# Substitutions in a minibinder against a macrolide ABC transporter ATP-binding protein

The site on the macrolide ABC transporter ATP-binding protein from a Clostridiales bacterium posed a mixed chemical problem. Aromatic and aliphatic side chains lay among polar loops and charges of both signs, so a binder had to cover nonpolar surface without burying polar groups unpaired. All structures and binding outcomes described here were computed predictions, and none came from an assay.

Target sequence: MIEAKGLRKSFFRNEKSIDVLRDIFLDVRDGDYIAIMGESGSGKSTLMNMIGCLDKPDHGELHLFGKDVRRMSERDLAELRNREIGFVFQSFYLLSGSTAAENVELPMKYAKIPDKERRDRAEALLGGLGLWDRAEHFPSELSGGQRQRVAIARALANRPRLILADEPTGNLDETTRDEVLEIFDDMNKKGVAIVLNTHEKYVAERAGNIKYLKKGRLCDGPS

Starting 65-residue binder: QEKEELKKFFEKNIEKLKENGLDEDEIEDIRKLYEEHVDDNNPPQLKAFLKIVFDQYEKILADDD

Predicted complex (target, then binder):
Amino acid sequence: MIEAKGLRKSFFRNEKSIDVLRDIFLDVRDGDYIAIMGESGSGKSTLMNMIGCLDKPDHGELHLFGKDVRRMSERDLAELRNREIGFVFQSFYLLSGSTAAENVELPMKYAKIPDKERRDRAEALLGGLGLWDRAEHFPSELSGGQRQRVAIARALANRPRLILADEPTGNLDETTRDEVLEIFDDMNKKGVAIVLNTHEKYVAERAGNIKYLKKGRLCDGPS
Amino acid sequence: QEKEELKKFFEKNIEKLKENGLDEDEIEDIRKLYEEHVDDNNPPQLKAFLKIVFDQYEKILADDD
């Protein structure tokens, strides 16, 4: 589902080119659970954005779901992302003027799901994550763990084949972290592929395969 | 400079949504999200979410026309 070969990404800072990703090779198959470990500032979010079609590499080959992303329009990429990829972020990124259910519905509005079907699905997803009584609550009325469950429901809304999770437990206490990690374990057992980045070894150990992002490259071992 | 590029990205896209008729309450909702997180020291992550949201509303607005 993801095939990345020789990806490179640089940025300009203070009139200097800074190589964030130098030579990335990554293969993700259906049902995989991969953790990407790296220090803060190692380029984990940049990598996630490229494999999620949210930013473009400067060089290299990237295929998503058998399609060469270099040959796709922005419209085609947006449709592929909306249909096939769910995103979970450390900061939750819930729209504060929208209820929990309304936040979950937004990807389904893009997909033109009818109103009743969309709302029924949003409520079922929230209920399955222990939030059956929170659908009409705003994010300010939710704990951090509840907000992340809303974000996970949003990520699952269009029944994606892949979840990309960027430090998904980084703002959570240990008990809440463990609860969210169980949710990821359950999704993966149901066949959803997961690519999760983290700086915490405890979190990464949930994955069946750990990659290490160091000096702009992915490695199979900690050293 | 990443924050500067993020600000330009945000302002361009939010203005585009406004010109295309997005409700002022929804514009403010997105702006509030940007303002709450721009200083979180992870510009790539915030830009990623904003791009997802901008693409979603752009599609919704196009279909309502």

Each step modified the running best, and its substitutions were carried forward only if predicted affinity rose. Residues belong to the binder unless marked as the target's.

## 1. Asp39Asn + Gln56Asp + Lys59Ile

In helix 3, Gln56 and Lys59 lay against target Tyr110, and Gln56 also reached target Leu106. Loop residue Asp39 had no stable partner. Predicted affinity was essentially unchanged. Asp56 still met target Tyr110 while Ile59 only grazed it, suggesting that the lost packing mattered little or was offset.

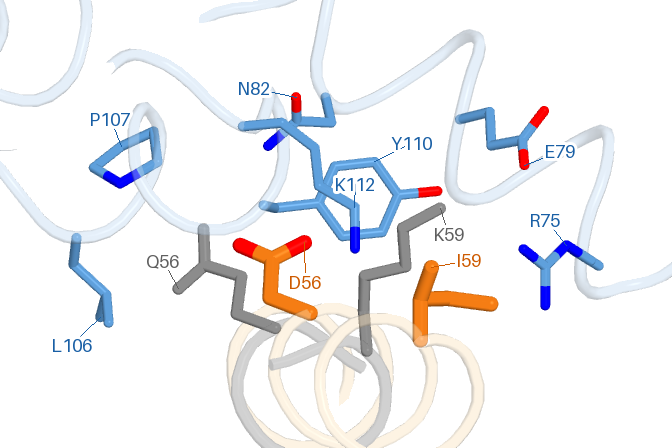
Lys59Ile + Gln56Asp near target Arg75, Leu106 and Tyr110, with old side chains gray, new ones orange and target residues blue. Dashes in these pictures mark polar contacts in a single prediction; the text counts only contacts that most of the models share.

## 2. Asn42Gln + Tyr57Ile + Ile60Phe

Loop residue Asn42 brushed target Ser45, while Tyr57 and Ile60 in helix 3 touched target Leu106 and Lys109, respectively. Predicted affinity rose, and all three substitutions were kept. Gln42 hydrogen-bonded to target Gln90 and Ser91, Ile57 met target Tyr110, and Phe60 covered target Tyr110 and Lys112. The longer amide's reach and the new ring's packing may both have helped.

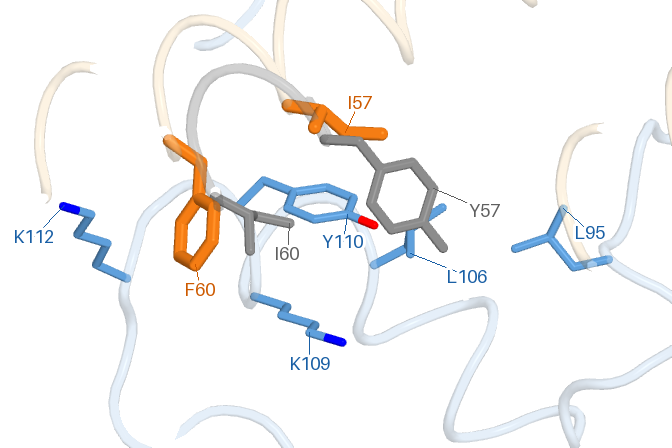
Ile60Phe + Tyr57Ile near target Leu106, Lys109, Tyr110 and Lys112.

## 3. Lys8Ala + Lys12Asp + Ala62Lys

Neither these helix 1 lysines nor Ala62 in helix 3 engaged the target. Predicted affinity held level. The replacements also made no lasting contact, which probably explained the tolerance.

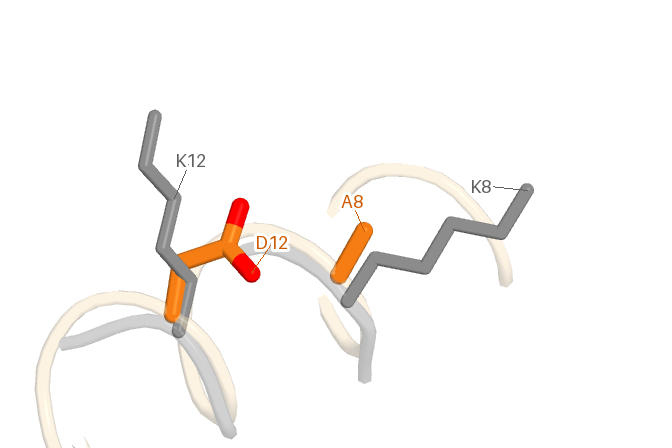
Lys8Ala + Lys12Asp, with no target residue near enough to draw.

## 4. Glu2Asp + Glu36Met + Gln56Val

Glu2 in helix 1 formed a salt bridge with target Arg13, Glu36 in helix 2 hydrogen-bonded to target Ser96, and Gln56 touched target Asn82 and Tyr110. Predicted affinity fell sharply. Asp2 and Met36 lacked partners, Val56 met target Leu106 and Tyr110, and the binder shifted, pulling Leu33 off target Tyr93 and Leu95. The lost polar contacts may have helped position it.

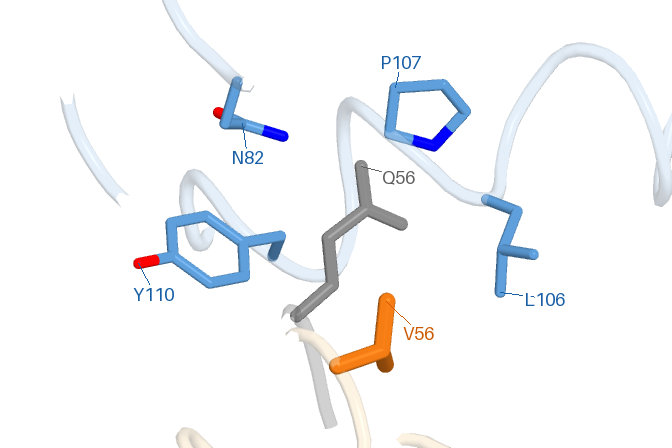
Gln56Val near target Asn82, Leu106 and Tyr110.

## 5. Pro44Met + Gln56Asp + Glu58Ile

Along helix 3, Pro44 skimmed target Ser45 and Asn49, Gln56 rested against target Asn82 and Tyr110, and Glu58 had no partner. A rise in predicted affinity made this the running best. Met44 packed against target Ser45 and Thr46, Asp56 hydrogen-bonded to target Asn82, and Ile58 stayed free. Fuller contact at position 44 was a plausible cause, although no substitution was tested alone.

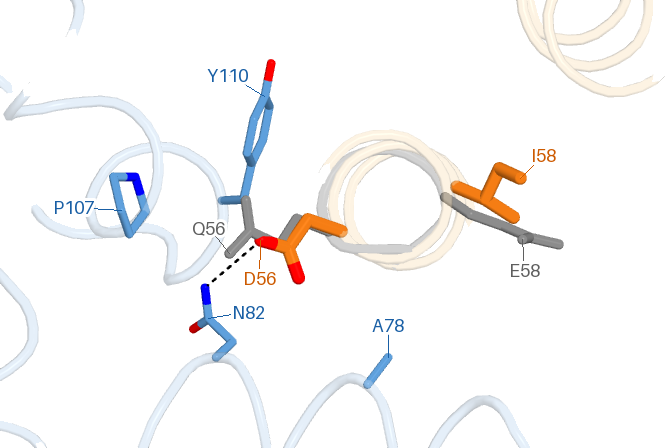
Gln56Asp + Glu58Ile with target Ala78, Asn82 and Tyr110.

## 6. Glu36Leu + Leu46Ile + Lys51Ile

Glu36 bonded to target Ser96. In helix 3, Leu46 held target Tyr93 through packing and a backbone hydrogen bond, while Lys51 touched target Leu54 and paired with target Glu74. Predicted affinity fell steeply. Ile46 preserved its contacts and Ile51 its packing, so the likelier cost was the lost side-chain hydrogen bond and salt bridge, which hydrocarbons cannot supply.

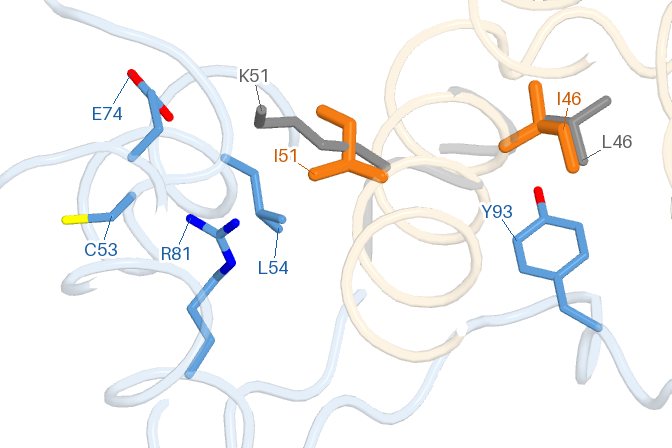
Lys51Ile + Leu46Ile near target Leu54, Glu74 and Tyr93.

## 7. His37Val + Gln45Phe + Leu46Ser

His37 in helix 2 joined Gln45 and Leu46 around target Tyr93, and Gln45 also hydrogen-bonded to target Ser45. The fall in predicted affinity was large. The binder could not be placed reliably, so disruption around the tyrosine remained only an inference.

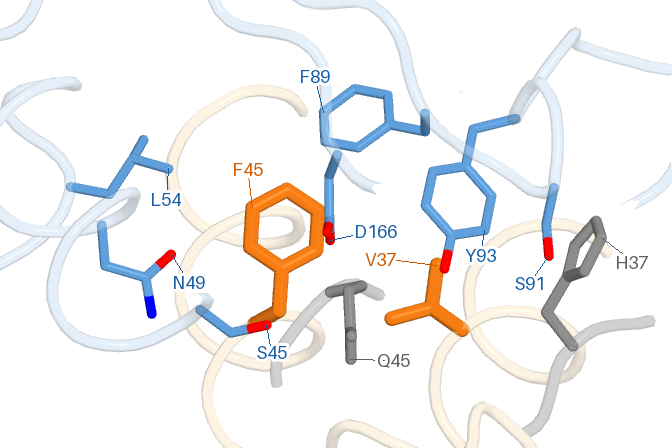
Gln45Phe + His37Val with target Ser45, Phe89 and Tyr93.

## 8. Gln1Asn + Glu19Lys + Met44Glu

Terminal Gln1 contacted target Arg13 and Asn14, Glu19 in helix 1 was unengaged, and Met44 lay against target Ser45 and Thr46. Predicted affinity hardly moved. Asn1 retained little contact, but Glu44 kept the packing and added hydrogen bonds to target Thr46. A long side chain, polar or not, seemed sufficient there.

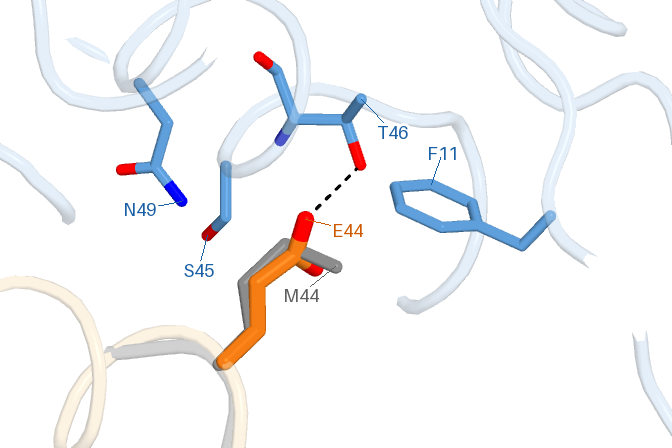
Met44Glu near target Ser45, Thr46 and Asn49.

## 9. Gln42Asn + Asp56Gln + Phe60Ile

Gln42 bonded to target Gln90 and Ser91, Asp56 bonded to target Asn82, and Phe60 covered target Tyr110 and Lys112. With these reversions, predicted affinity fell. Gln56 kept the hydrogen bond, but the shorter Asn42 lost its bonds and Ile60 met target Lys109 instead. This pointed to positions 42 and 60 without separating them.

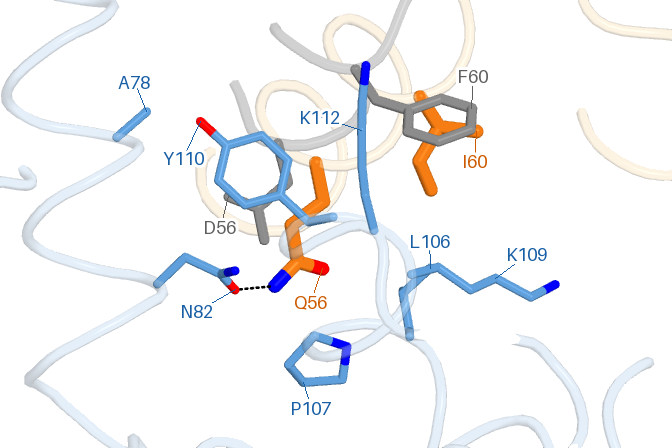
Asp56Gln + Phe60Ile near target Asn82, Lys109 and Tyr110.

## 10. Leu33Met + His37Val + Ala48Leu

Leu33 and His37 in helix 2 leaned on target Tyr93, and Ala48 in helix 3 sat against target Phe89. Predicted affinity fell far below the running best. No dependable binding geometry emerged. Leucine may have been too bulky at position 48, but His37Val, shared with step 7, was also suspect.

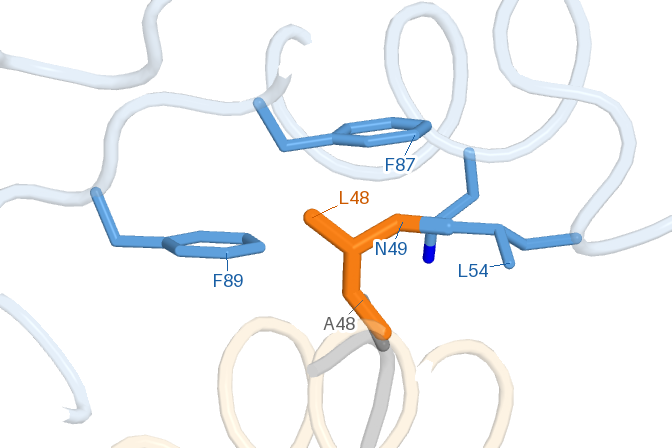
Ala48Leu with target Leu54, Phe87 and Phe89.

## 11. Gln42Gly + Ile57Glu + Lys59Ile

Gln42 bonded to target Gln90 and Ser91, Ile57 touched target Tyr110, and Lys59 now paired with target Glu79. A large fall in predicted affinity followed, and the binder's placement was uncertain. Removing an amide and a salt bridge while putting charge into a packing position could each have contributed.

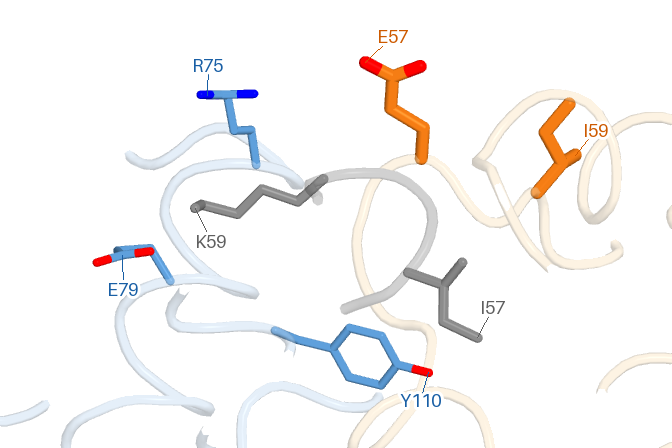
Lys59Ile + Ile57Glu laid onto the earlier design's pose, with target Arg75, Glu79 and Tyr110.

## 12. Leu33Ile + Glu36Ser + Ile52Trp

Leu33 touched target Tyr93 and Leu95, Glu36 bonded to target Ser96, and Ile52 in helix 3 nestled among target Leu54, Phe87 and Phe89. Predicted affinity fell. Ile33 kept its partners, Ser36 lost the bond, and Trp52 exchanged target Leu54 for target Arg154. Neighboring Ala48 and Phe49 also lost contacts, suggesting crowding by the indole.

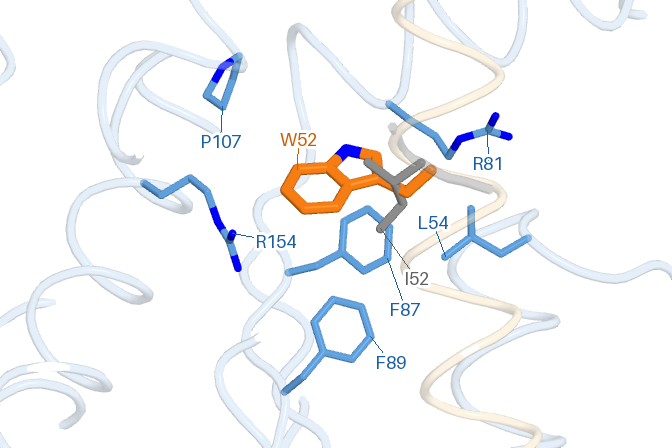
Ile52Trp near target Leu54, Phe87, Phe89 and Arg154.

## 13. Leu46Lys + Asp55Glu + Ile57Arg

Leu46 and Ile57 touched target Tyr93 and Tyr110, respectively, while Asp55 in helix 3 paired with target Arg81. Predicted affinity fell markedly. Lys46 and Arg57 retained the packing, but Arg57 approached the like charge of target Lys109. Glu55 lost its salt bridge and remained near target Glu74. Repulsion probably contributed, although Asp56 took over the pairing with target Arg81.

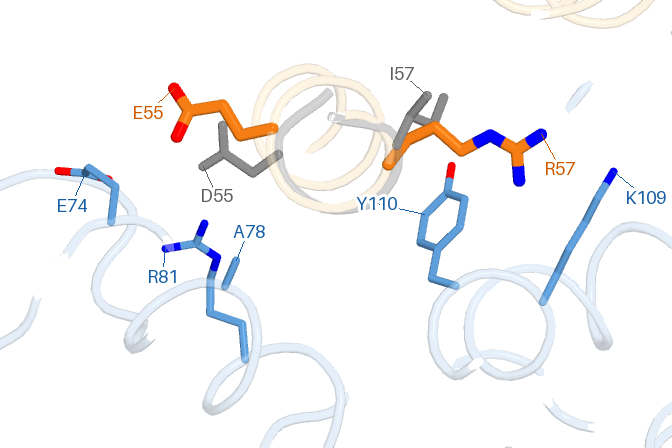
Asp55Glu + Ile57Arg near target Glu74, Arg81, Lys109 and Tyr110.

## 14. His37Leu + Phe49Val + Asp55Asn

His37 touched target Tyr93, Phe49 in helix 3 spanned target Phe89, Tyr93 and Arg154, and Asp55 paired with target Arg81. There was a steep fall in predicted affinity, with no trustworthy model of the complex. Loss of the rings, the charge or both may have been responsible.

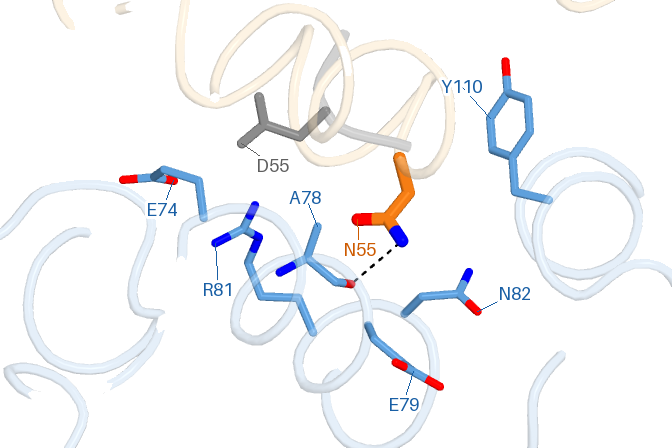
Asp55Asn with target Glu74, Ala78 and Arg81.

## 15. Val38Pro + Gln42Asp + Asp56Gln

Loop residue Val38 had no stable partner, Gln42 bonded to target Gln90 and Ser91, and Asp56 bonded to target Asn82. Predicted affinity fell greatly. Those bonds disappeared, and Asp42 instead bonded to target Ser45, close to the negative charge of target Asp166. Lost bonds and repulsion were plausible causes, and proline may also have strained the loop.

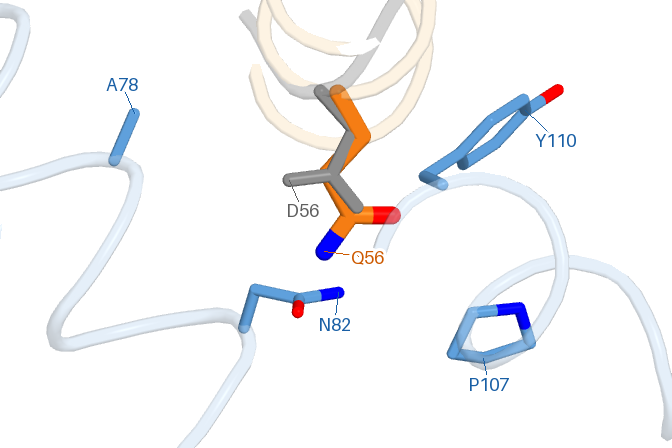
Asp56Gln near target Asn82 and Tyr110.

## The best design and what the predictions favored

The best design came from step 5 and exceeded the start in predicted affinity, with a confidently modelled interface. It carried Asn42Gln + Pro44Met + Gln56Asp + Tyr57Ile + Glu58Ile + Ile60Phe.

Final sequence: QEKEELKKFFEKNIEKLKENGLDEDEIEDIRKLYEEHVDDNQPMQLKAFLKIVFDDIIKFLADDD

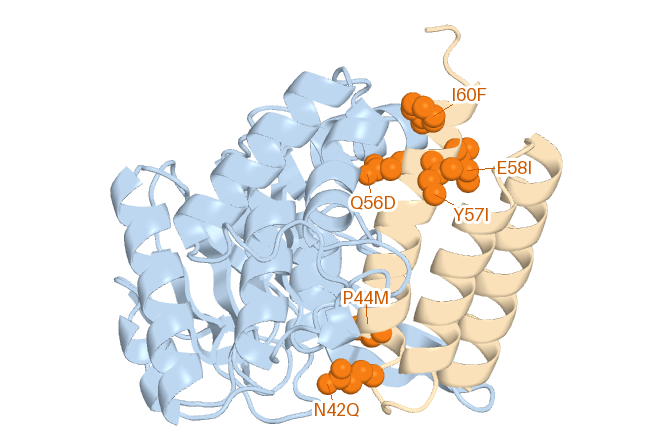
The final complex, with the target pale blue, the binder pale orange and side chains differing from the start as orange spheres.

Because substitutions came in groups, preferences at single positions remained inferences. The predictions favored a closely fitted core: Leu33, His37, Gln45 and Leu46 around target Tyr93, and small Ala48, aromatic Phe49 and aliphatic Ile52 over target Phe89. Nonpolar Ile57 and Phe60 suited target Tyr110.

Around this core, they favored polar side chains of matching reach and charge: Glu36 for target Ser96, Gln42 for target Gln90 and Ser91, Lys51 for target Glu74, and Asp55 for target Arg81. Position 44 accepted methionine or glutamate. The predictions argued against extra bulk at 48 or 52, aliphatic replacements at 36, 37, 49 or 51, a shorter residue at 42, and charge at 57.